Student: What surface does this nanobody cover on its target, the leucine-responsive regulatory protein Lrp from Sulfolobales? Here are the sequences.

Target: MSDKRRVEIDTVDKKLLMELLRDSRVSLRRLAEEMNVSPATLHNRLLRLMQEGVVKGFIALLDYTKLGYSLTSIIMAKVDGKHLVEFEKEISNYDNVIAVYDIVGEYDVAIVAKFRSVEDLDNFLKNLLKNPKVERTHTSIVLNVVKEDPRIRVI

Starting nanobody: EVQLQASGGGFVQPGGSLRLSCAASGYNLGRIGVGWFRQAPGKEREFVSAISNSWIDSTYYADSVKGRFTISRDNSKNTVYLQMNSLRAEDTATYYCAPVLPQYIDEFIEEIDYWGQGTQVTVSS

Backbone model:
Amino acid sequence: MSDKRRVEIDTVDKKLLMELLRDSRVSLRRLAEEMNVSPATLHNRLLRLMQEGVVKGFIALLDYTKLGYSLTSIIMAKVDGKHLVEFEKEISNYDNVIAVYDIVGEYDVAIVAKFRSVEDLDNFLKNLLKNPKVERTHTSIVLNVVKEDPRIRVI
Amino acid sequence: EVQLQASGGGFVQPGGSLRLSCAASGYNLGRIGVGWFRQAPGKEREFVSAISNSWIDSTYYADSVKGRFTISRDNSKNTVYLQMNSLRAEDTATYYCAPVLPQYIDEFIEEIDYWGQGTQVTVSS
């Protein structure tokens, strides 16, 4: 089960998080100077935000199209209700799956995945439909990725 | 204090092995980066190895220990280990573990005492 607990943050935490969203390589010493707080204060706040799970880590943002992942698909799946959570865990472990959403409506799960070729997409779909938990799927092939940014610009 | 508890040091002959442990109360070591550092008498503290949080799960090594030392994490015990093999006399030092940002190894705030007591490793013939 995911940890959905709300974490309370104050003005110092908020400023730190906003600066990290702009550039996570920002110097804590320089930021502390700009904010008129001690570097120890910011260090301890960042450590706490990591402990609370608000800051999950630091990674580069990549343009996967330039790395040969020319195909993006949104795949909707209708899944046997008693197996939904198990299915979601299985699909979330695929290296090429960037998002899995538990949804309401005609389908139960929305999957966003990247592929190098139509053959890779086809193999993925065939394996998905062989899964006895999956009743049916609907696949949308993305024509253009207009925006794909894990950040929101307000906190 | 941000100190983590290093243990498992001892005396060993050259070529021998030791496993160090880094533990914490109050910290979940799966949610932060943890680094190993060492300091020999009369020398500056130097980086040895680091492991990022469990989300990233990446490991880093100083050139002097690559291939001989292995860092790992056991989340069920909330413990980070440093397996030290093929030990040499130059590995003799007090070893410390501390929380780190692995993308900025050695970025420490002077006002914070990360280091605690450490654990002594002595490699002697």
């Amino acid at each position: 089960m995911s940890d959905k607990r709300r974490v309370e943050i104050d003005t110092v935490d908020k400023k730190l998080l906003m600066e990290l969203l702009r550039d996570s390589r920002v110097s804590l010493r320089r930021l502390a100077e700009e904010m008129n707080v001690s570097p120890a204060t910011l260090h301890n706040r960042l450590l706490r935000l990591m402990q609370e799970g608000v800051v999950k880590g630091f990674i580069a943002l990549l343009d996967y199209t330039k790395l040969g992942y020319s195909l993006t698909s949104i795949i909707m799946a209708k899944v046997d209700g008693k197996h939904l959570v198990e299915f979601e865990k299985e699909i979330s472990n695929y290296d090429n799956v960037i998002a899995v959403y538990d949804i309401v409506g005609e389908y139960d799960v929305a999957i966003v995945a990247k592929f190098r070729s139509v053959e890779d997409l086809d193999n993925f779909l065939k394996n998905l439909l062989k899964n006895p938990k999956v009743e049916r799927t609907h696949t949308s092939i993305v024509l253009n990725v207009v925006k794909e940014d894990p950040r929101i610009r307000v906190i | 204090e941000v100190q983590l508890q290093a243990s498992g040091g001892g005396f060993v002959q050259p070529g021998g092995s030791l496993r160090l442990s880094c533990a914490a109360s109050g910290y979940n070591l799966g949610r932060i980066g943890v680094g190993w550092f060492r300091q020999a008498p009369g020398k500056e503290r130097e980086f040895v190895s680091a492991i990022s949080n469990s989300w990233i799960d990446s490991t880093y090594y100083a050139d002097s220990v690559k291939g001989r030392f292995t860092i790992s994490r056991d989340n069920s015990k909330n413990t980070v280990y440093l397996q030290m093999n093929s030990l040499r006399a130059e590995d003799t030092a007090t070893y410390y573990c501390a929380p780190v940002l692995p993308q900025y190894i050695d970025e420490f705030i002077e006002e914070i005492d990360y280091w605690g007591q450490g654990t002594q490793v002595t490699v002697s013939s």

Tutor: It covers a helical face carrying the target's His43, Leu46, Leu47 and Gln51, plus the flanking loops around Arg25 and Lys56. Numbering is sequential along each chain, with no antibody scheme. All structures and binding effects here are computed, not measured.

Student: The starting design is our parent sequence. What do the CDR3 substitutions Q103P and Y104L do?

Tutor: Gln103 rests on the target's Phe58, and Tyr104 lies against target Arg25, hydrogen-bonding to its backbone. The candidate ranks lower, with no reliable placement. Leucine lacks tyrosine's hydroxyl and proline restricts the loop, so either could be responsible.

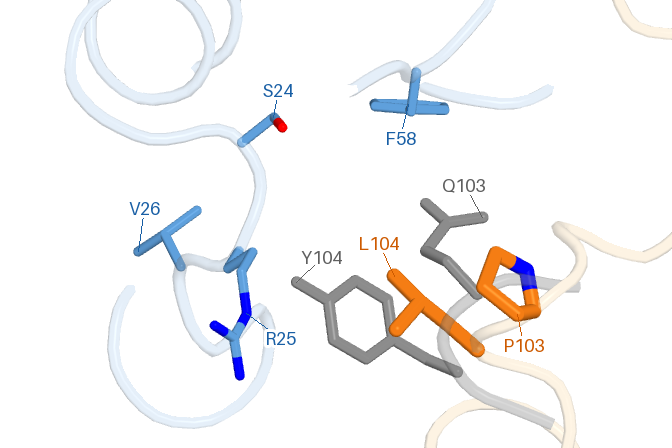
Q103P and Y104L near target Arg25 and Phe58, with old side chains gray, new ones orange and target residues blue. Dashes in these pictures mark polar contacts in a single prediction; the text counts only contacts that most of the models share.

Student: What about R31T in CDR1 with N53D in CDR2?

Tutor: Arg31 forms a salt bridge with the target's Asp3 and hydrogen-bonds to its backbone at Gln51 and Glu52. Asn53 bonds to the backbone of target Lys56. The pair is predicted to impair binding, and the binder's position becomes uncertain. Threonine may lack the reach, and aspartate cannot donate a hydrogen bond as asparagine does.

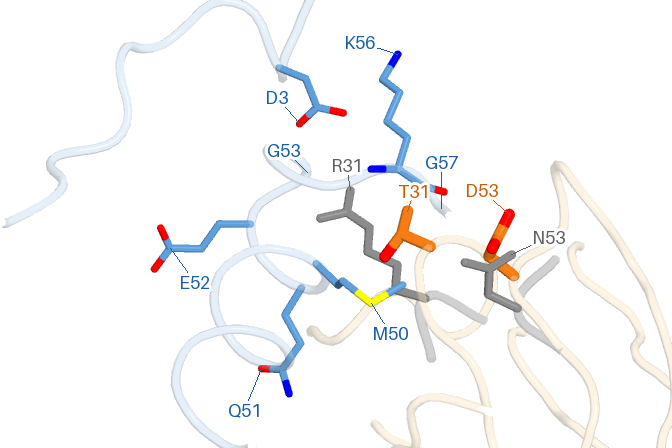
R31T and N53D near target Asp3, Gln51, Glu52 and Lys56.

Student: And Q103K with I109V?

Tutor: Gln103 touches the target's Phe58, while Ile109 spans its Arg29, Pro39, Ala40 and His43. Predicted affinity is lower. No trustworthy complex emerges, so contacts cannot tell us whether the added charge or the smaller side chain matters.

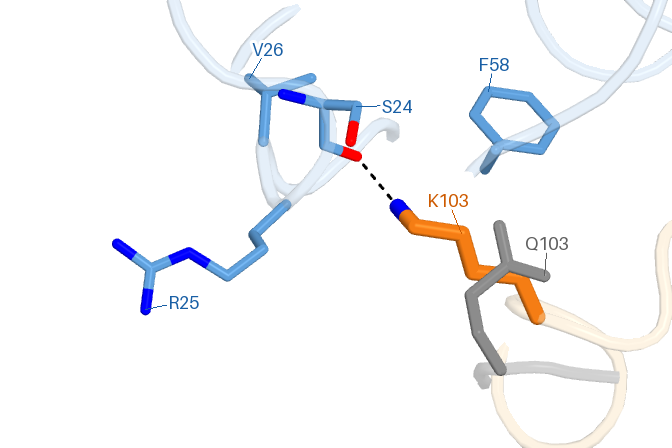
Q103K near target Arg25 and Phe58.

Student: How do I32V and F108V fare?

Tutor: In CDR1, Ile32 meets the target's Leu47 and Gln51. In CDR3, Phe108's backbone bonds to target Arg29. This candidate ranks higher and becomes the parent sequence. The binder shifts: Val32 retains Leu47, Val108 settles against target Pro39 and His43, and the binder's Leu101 gains a backbone hydrogen bond to His43. Some contacts go, including Arg31's bond to target Glu52, but smaller side chains may let CDR3 sit better on the helix.

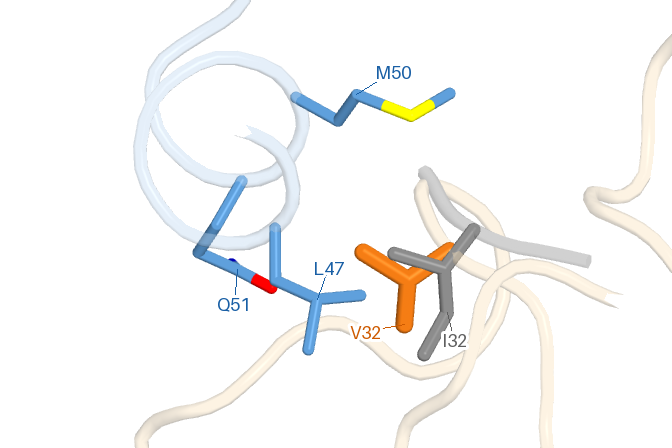
I32V beside target Leu47, Met50 and Gln51.

Student: What happens with R31L and V32L?

Tutor: Arg31 now touches the target's Gln51 and bonds to its backbone, and Val32 sits on target Leu47. These substitutions are predicted to be harmful. Both leucines keep those neighbours, but the hydrogen bond disappears, which is a plausible cost.

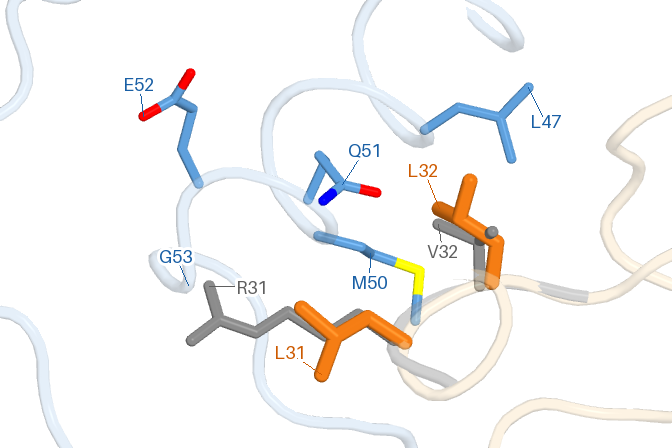
R31L and V32L beside target Leu47 and Gln51.

Student: And E107D with Y114H, both in CDR3?

Tutor: Glu107 hydrogen-bonds to the target's Ser27 and to its backbone at Leu28 and Arg29. Tyr114 bonds to target His43 and touches Asn44. The result ranks lower. Asp107 makes a salt bridge and a backbone bond with Arg29 but loses Ser27 and Leu28, while His114 has no stable partner. The shorter side chains probably cannot maintain the original network, and the new charge pairing does not appear to compensate.

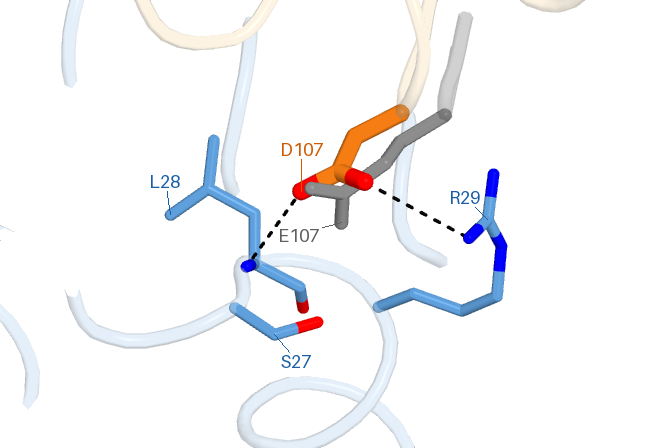
E107D beside target Ser27, Leu28 and Arg29.

Student: What of R31I with V108T?

Tutor: Arg31 holds the backbone of target Gln51, and Val108 lies against target Pro39 and His43. Predicted affinity is much lower, and the binder cannot be placed with confidence. Isoleucine offers no side-chain hydrogen bond, while threonine brings a hydroxyl to a spot that may prefer a methyl.

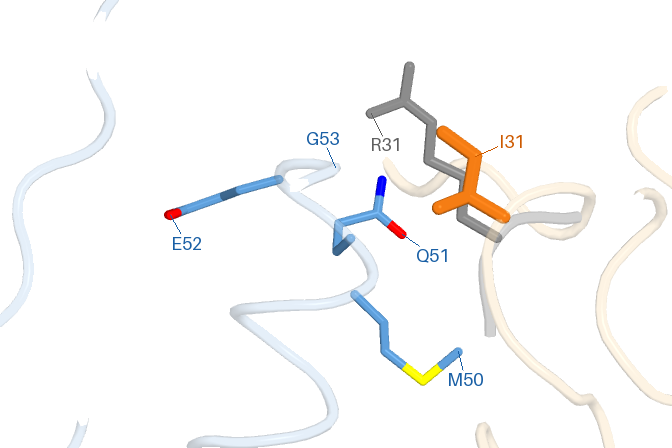
R31I near target Gln51 and Glu52.

Student: Suppose CDR3 takes L101F and Q103F?

Tutor: Leu101 nestles among the target's His43, Leu46, Leu47, Met50 and Phe58, whereas Gln103 only grazes Phe58. The pair is predicted to impair binding severely, leaving no dependable pose. Aromatic rings could suit this greasy patch chemically, but may be too bulky for it.

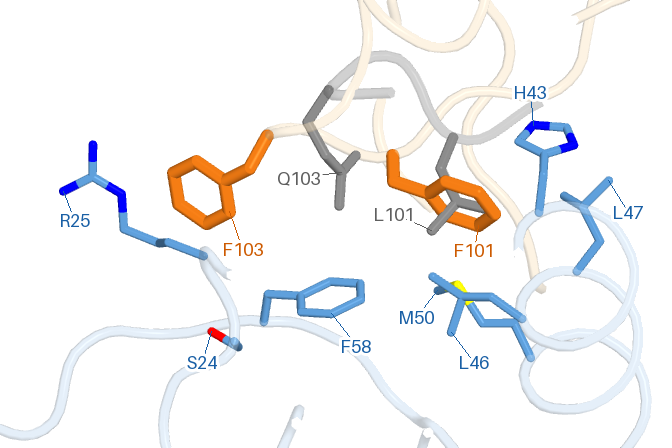
L101F and Q103F near target Leu46, Leu47, Met50 and Phe58.

Student: And L101V with I109L?

Tutor: Leu101 occupies that same patch, and Ile109 by now has no lasting target contact. These substitutions are predicted to be helpful and enter the parent sequence. Val101 gives up Met50 but keeps its other partners, and Leu109 stays off the target. The binder's Gln103 gains a bond to the backbone of target Ser24. Valine may let the loop settle better, though an indirect effect of Leu109 is possible.

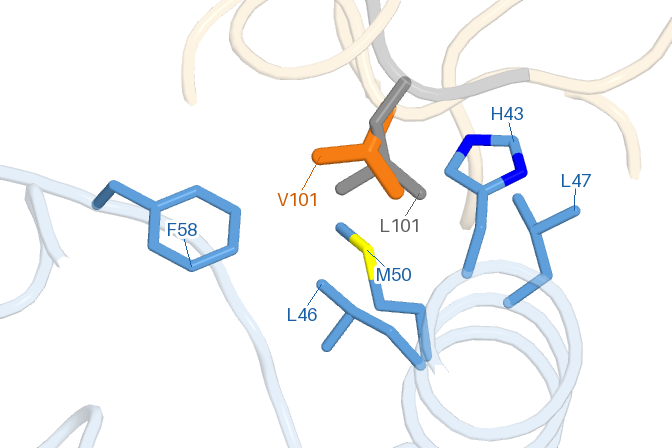
L101V among target His43, Leu46, Leu47, Met50 and Phe58.

Student: What do W55R and I56G do in CDR2?

Tutor: Trp55 lies across the target's Lys56, Gly57 and Ile59, and the binder's Ile56 touches Gly57. Predicted affinity is higher, so both are carried into the parent sequence. Arg55 bonds to the backbone of target Lys56, despite their like charges, and Gly56 makes no steady contact. The binder's Tyr104 also gains a bond to the backbone of target Ser24. These bonds, or glycine's flexibility, may outweigh the lost packing.

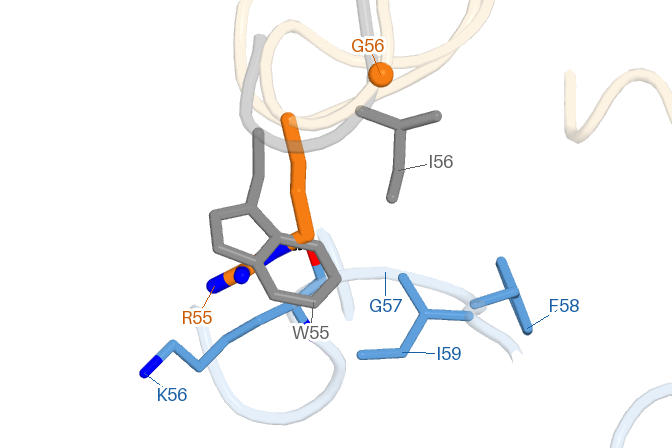
W55R and I56G beside target Lys56, Gly57 and Ile59.

Student: How about R31K with P99W?

Tutor: Arg31 bonds to the backbone of target Gln51, and Pro99, in CDR3, rests on target Leu47. This candidate ranks lower. Lys31 touches Gln51 without the bond, so positive charge alone seems insufficient. Trp99 still meets Leu47, but the binder's Val32 moves off it toward target Met50 and Gln51, perhaps through crowding.

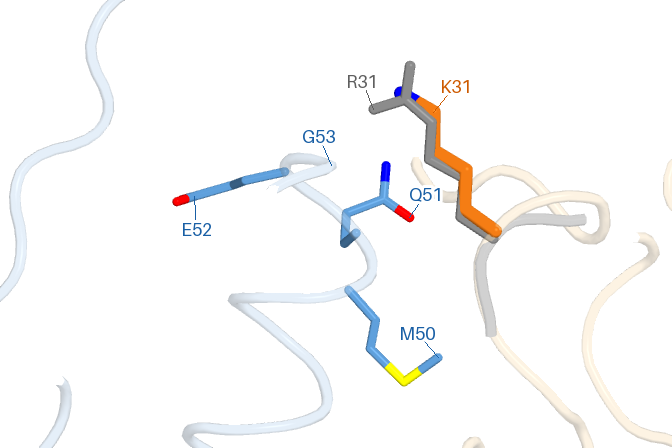
R31K near target Met50, Gln51 and Glu52.

Student: And Y27W in CDR1 with P99D?

Tutor: Tyr27 leans on the target's Gln51, and Pro99 on its Leu47. The combination is predicted to be harmful. Both replacements keep the same partners, so the contacts offer no explanation, although a carboxylate is generally a poor match for leucine.

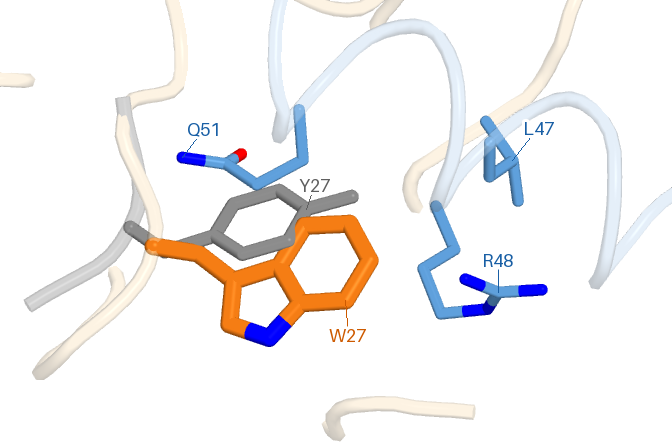
Y27W near target Leu47, Arg48 and Gln51.

Student: What if R55W and V101L restore those starting residues?

Tutor: Arg55 bonds to the backbone of target Lys56, and Val101 sits in the patch around target Leu46. The reversal is predicted to impair binding. Trp55 touches target Ile59 and Leu101 regains Met50, but Arg55's bond goes, as do those from the binder's Gln103 and Tyr104 to target Ser24. Since Gly56 and Leu109 remain, Arg55, Val101 or both seem to contribute in their own right.

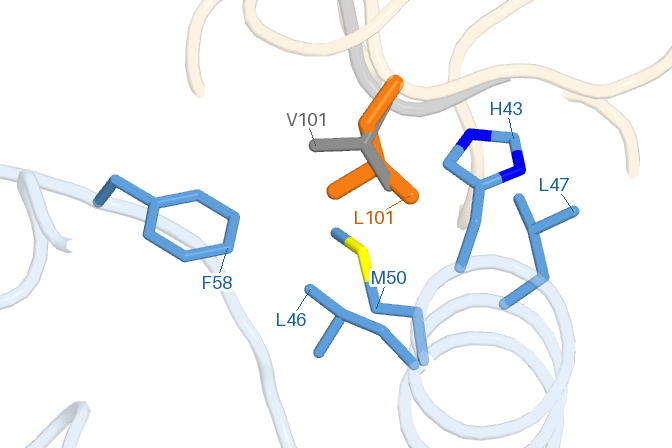
V101L among target His43, Leu46, Leu47, Met50 and Phe58.

Student: What follows from P99I and Q103E?

Tutor: Pro99 contacts the target's Leu47, and Gln103 bonds to its backbone at Ser24. The candidate ranks far lower. Ile99 keeps Leu47, while Glu103 lies against target Phe58 without the Ser24 bond. Glutamate lacks glutamine's donor group, and losing proline may loosen the loop.

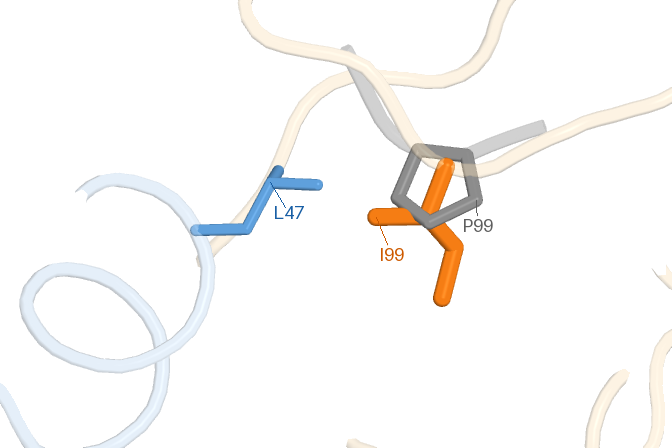
P99I beside target Leu47.

Student: And N53M with D106I?

Tutor: Asn53 touches the target's Met50 and bonds to its backbone at Lys56. Asp106, in CDR3, just brushes target Arg29. Here predicted affinity is lower. Met53 lies against Met50 and Phe58 but loses the bond, and Ile106 finds no stable partner. Extra nonpolar contact may not repay that loss.

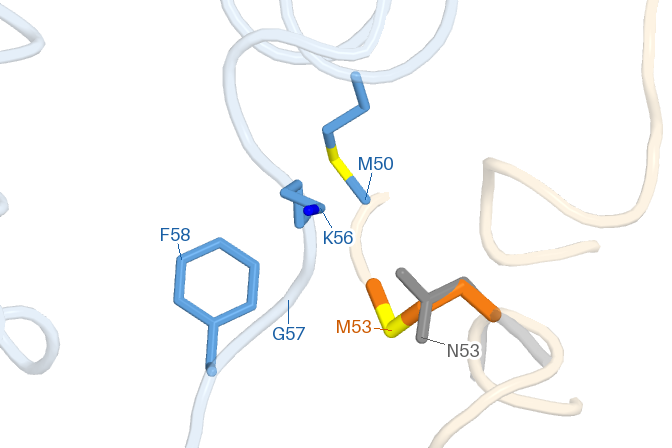
N53M near target Met50, Lys56 and Phe58.

Student: What about R31T with Y104F?

Tutor: Arg31 bonds to the backbone of target Gln51. Tyr104 bonds to the target's backbone at Ser24 and Val26, and contacts its Ser27, Leu28 and Leu46. These substitutions are predicted to be harmful. Thr31 bonds to Gln51 itself in place of its backbone. Phe104 stays against Leu28 and Leu46 but loses its hydrogen bonds, suggesting that the hydroxyl matters, though Thr31 may share the blame.

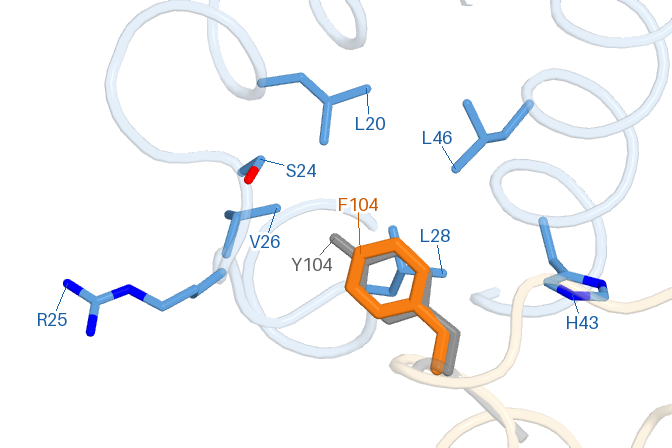
Y104F near target Ser24, Val26, Leu28 and Leu46.

Student: Which design comes out best overall?

Tutor: The one carrying I32V, W55R, I56G, L101V, F108V and I109L. It ranks far higher than the start, with a confidently predicted interface.

Final nanobody: EVQLQASGGGFVQPGGSLRLSCAASGYNLGRVGVGWFRQAPGKEREFVSAISNSRGDSTYYADSVKGRFTISRDNSKNTVYLQMNSLRAEDTATYYCAPVVPQYIDEVLEEIDYWGQGTQVTVSS

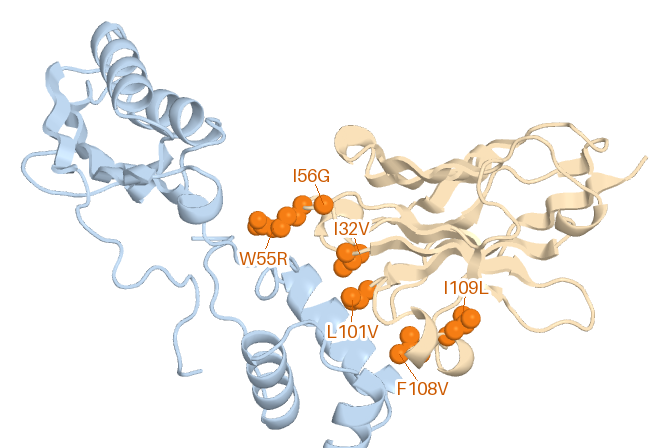
The final complex, with the target pale blue, the binder pale orange and side chains that differ from the start as orange spheres.

Student: So what does this target want from a binder?

Tutor: The predictions favor compact nonpolar side chains against its helical face: binder Val32 and Pro99 on target Leu47, Val101 between His43, Leu46, Leu47 and Phe58, and Val108 on Pro39 and His43. Around these, they favor polar groups that reach the target's backbone: binder Arg31 to Gln51, Asn53 and Arg55 to Lys56, Gln103 and Tyr104 to the Ser24 loop, and Glu107 to Leu28 and Arg29. Binder Tyr114 adds a bond to target His43.

They disfavor bulky rings at binder positions 99 and 101, other replacements for Pro99, and shortening or removing those hydrogen-bonding groups, even when packing or charge is preserved. Because the substitutions come in pairs, each single-position preference remains an inference.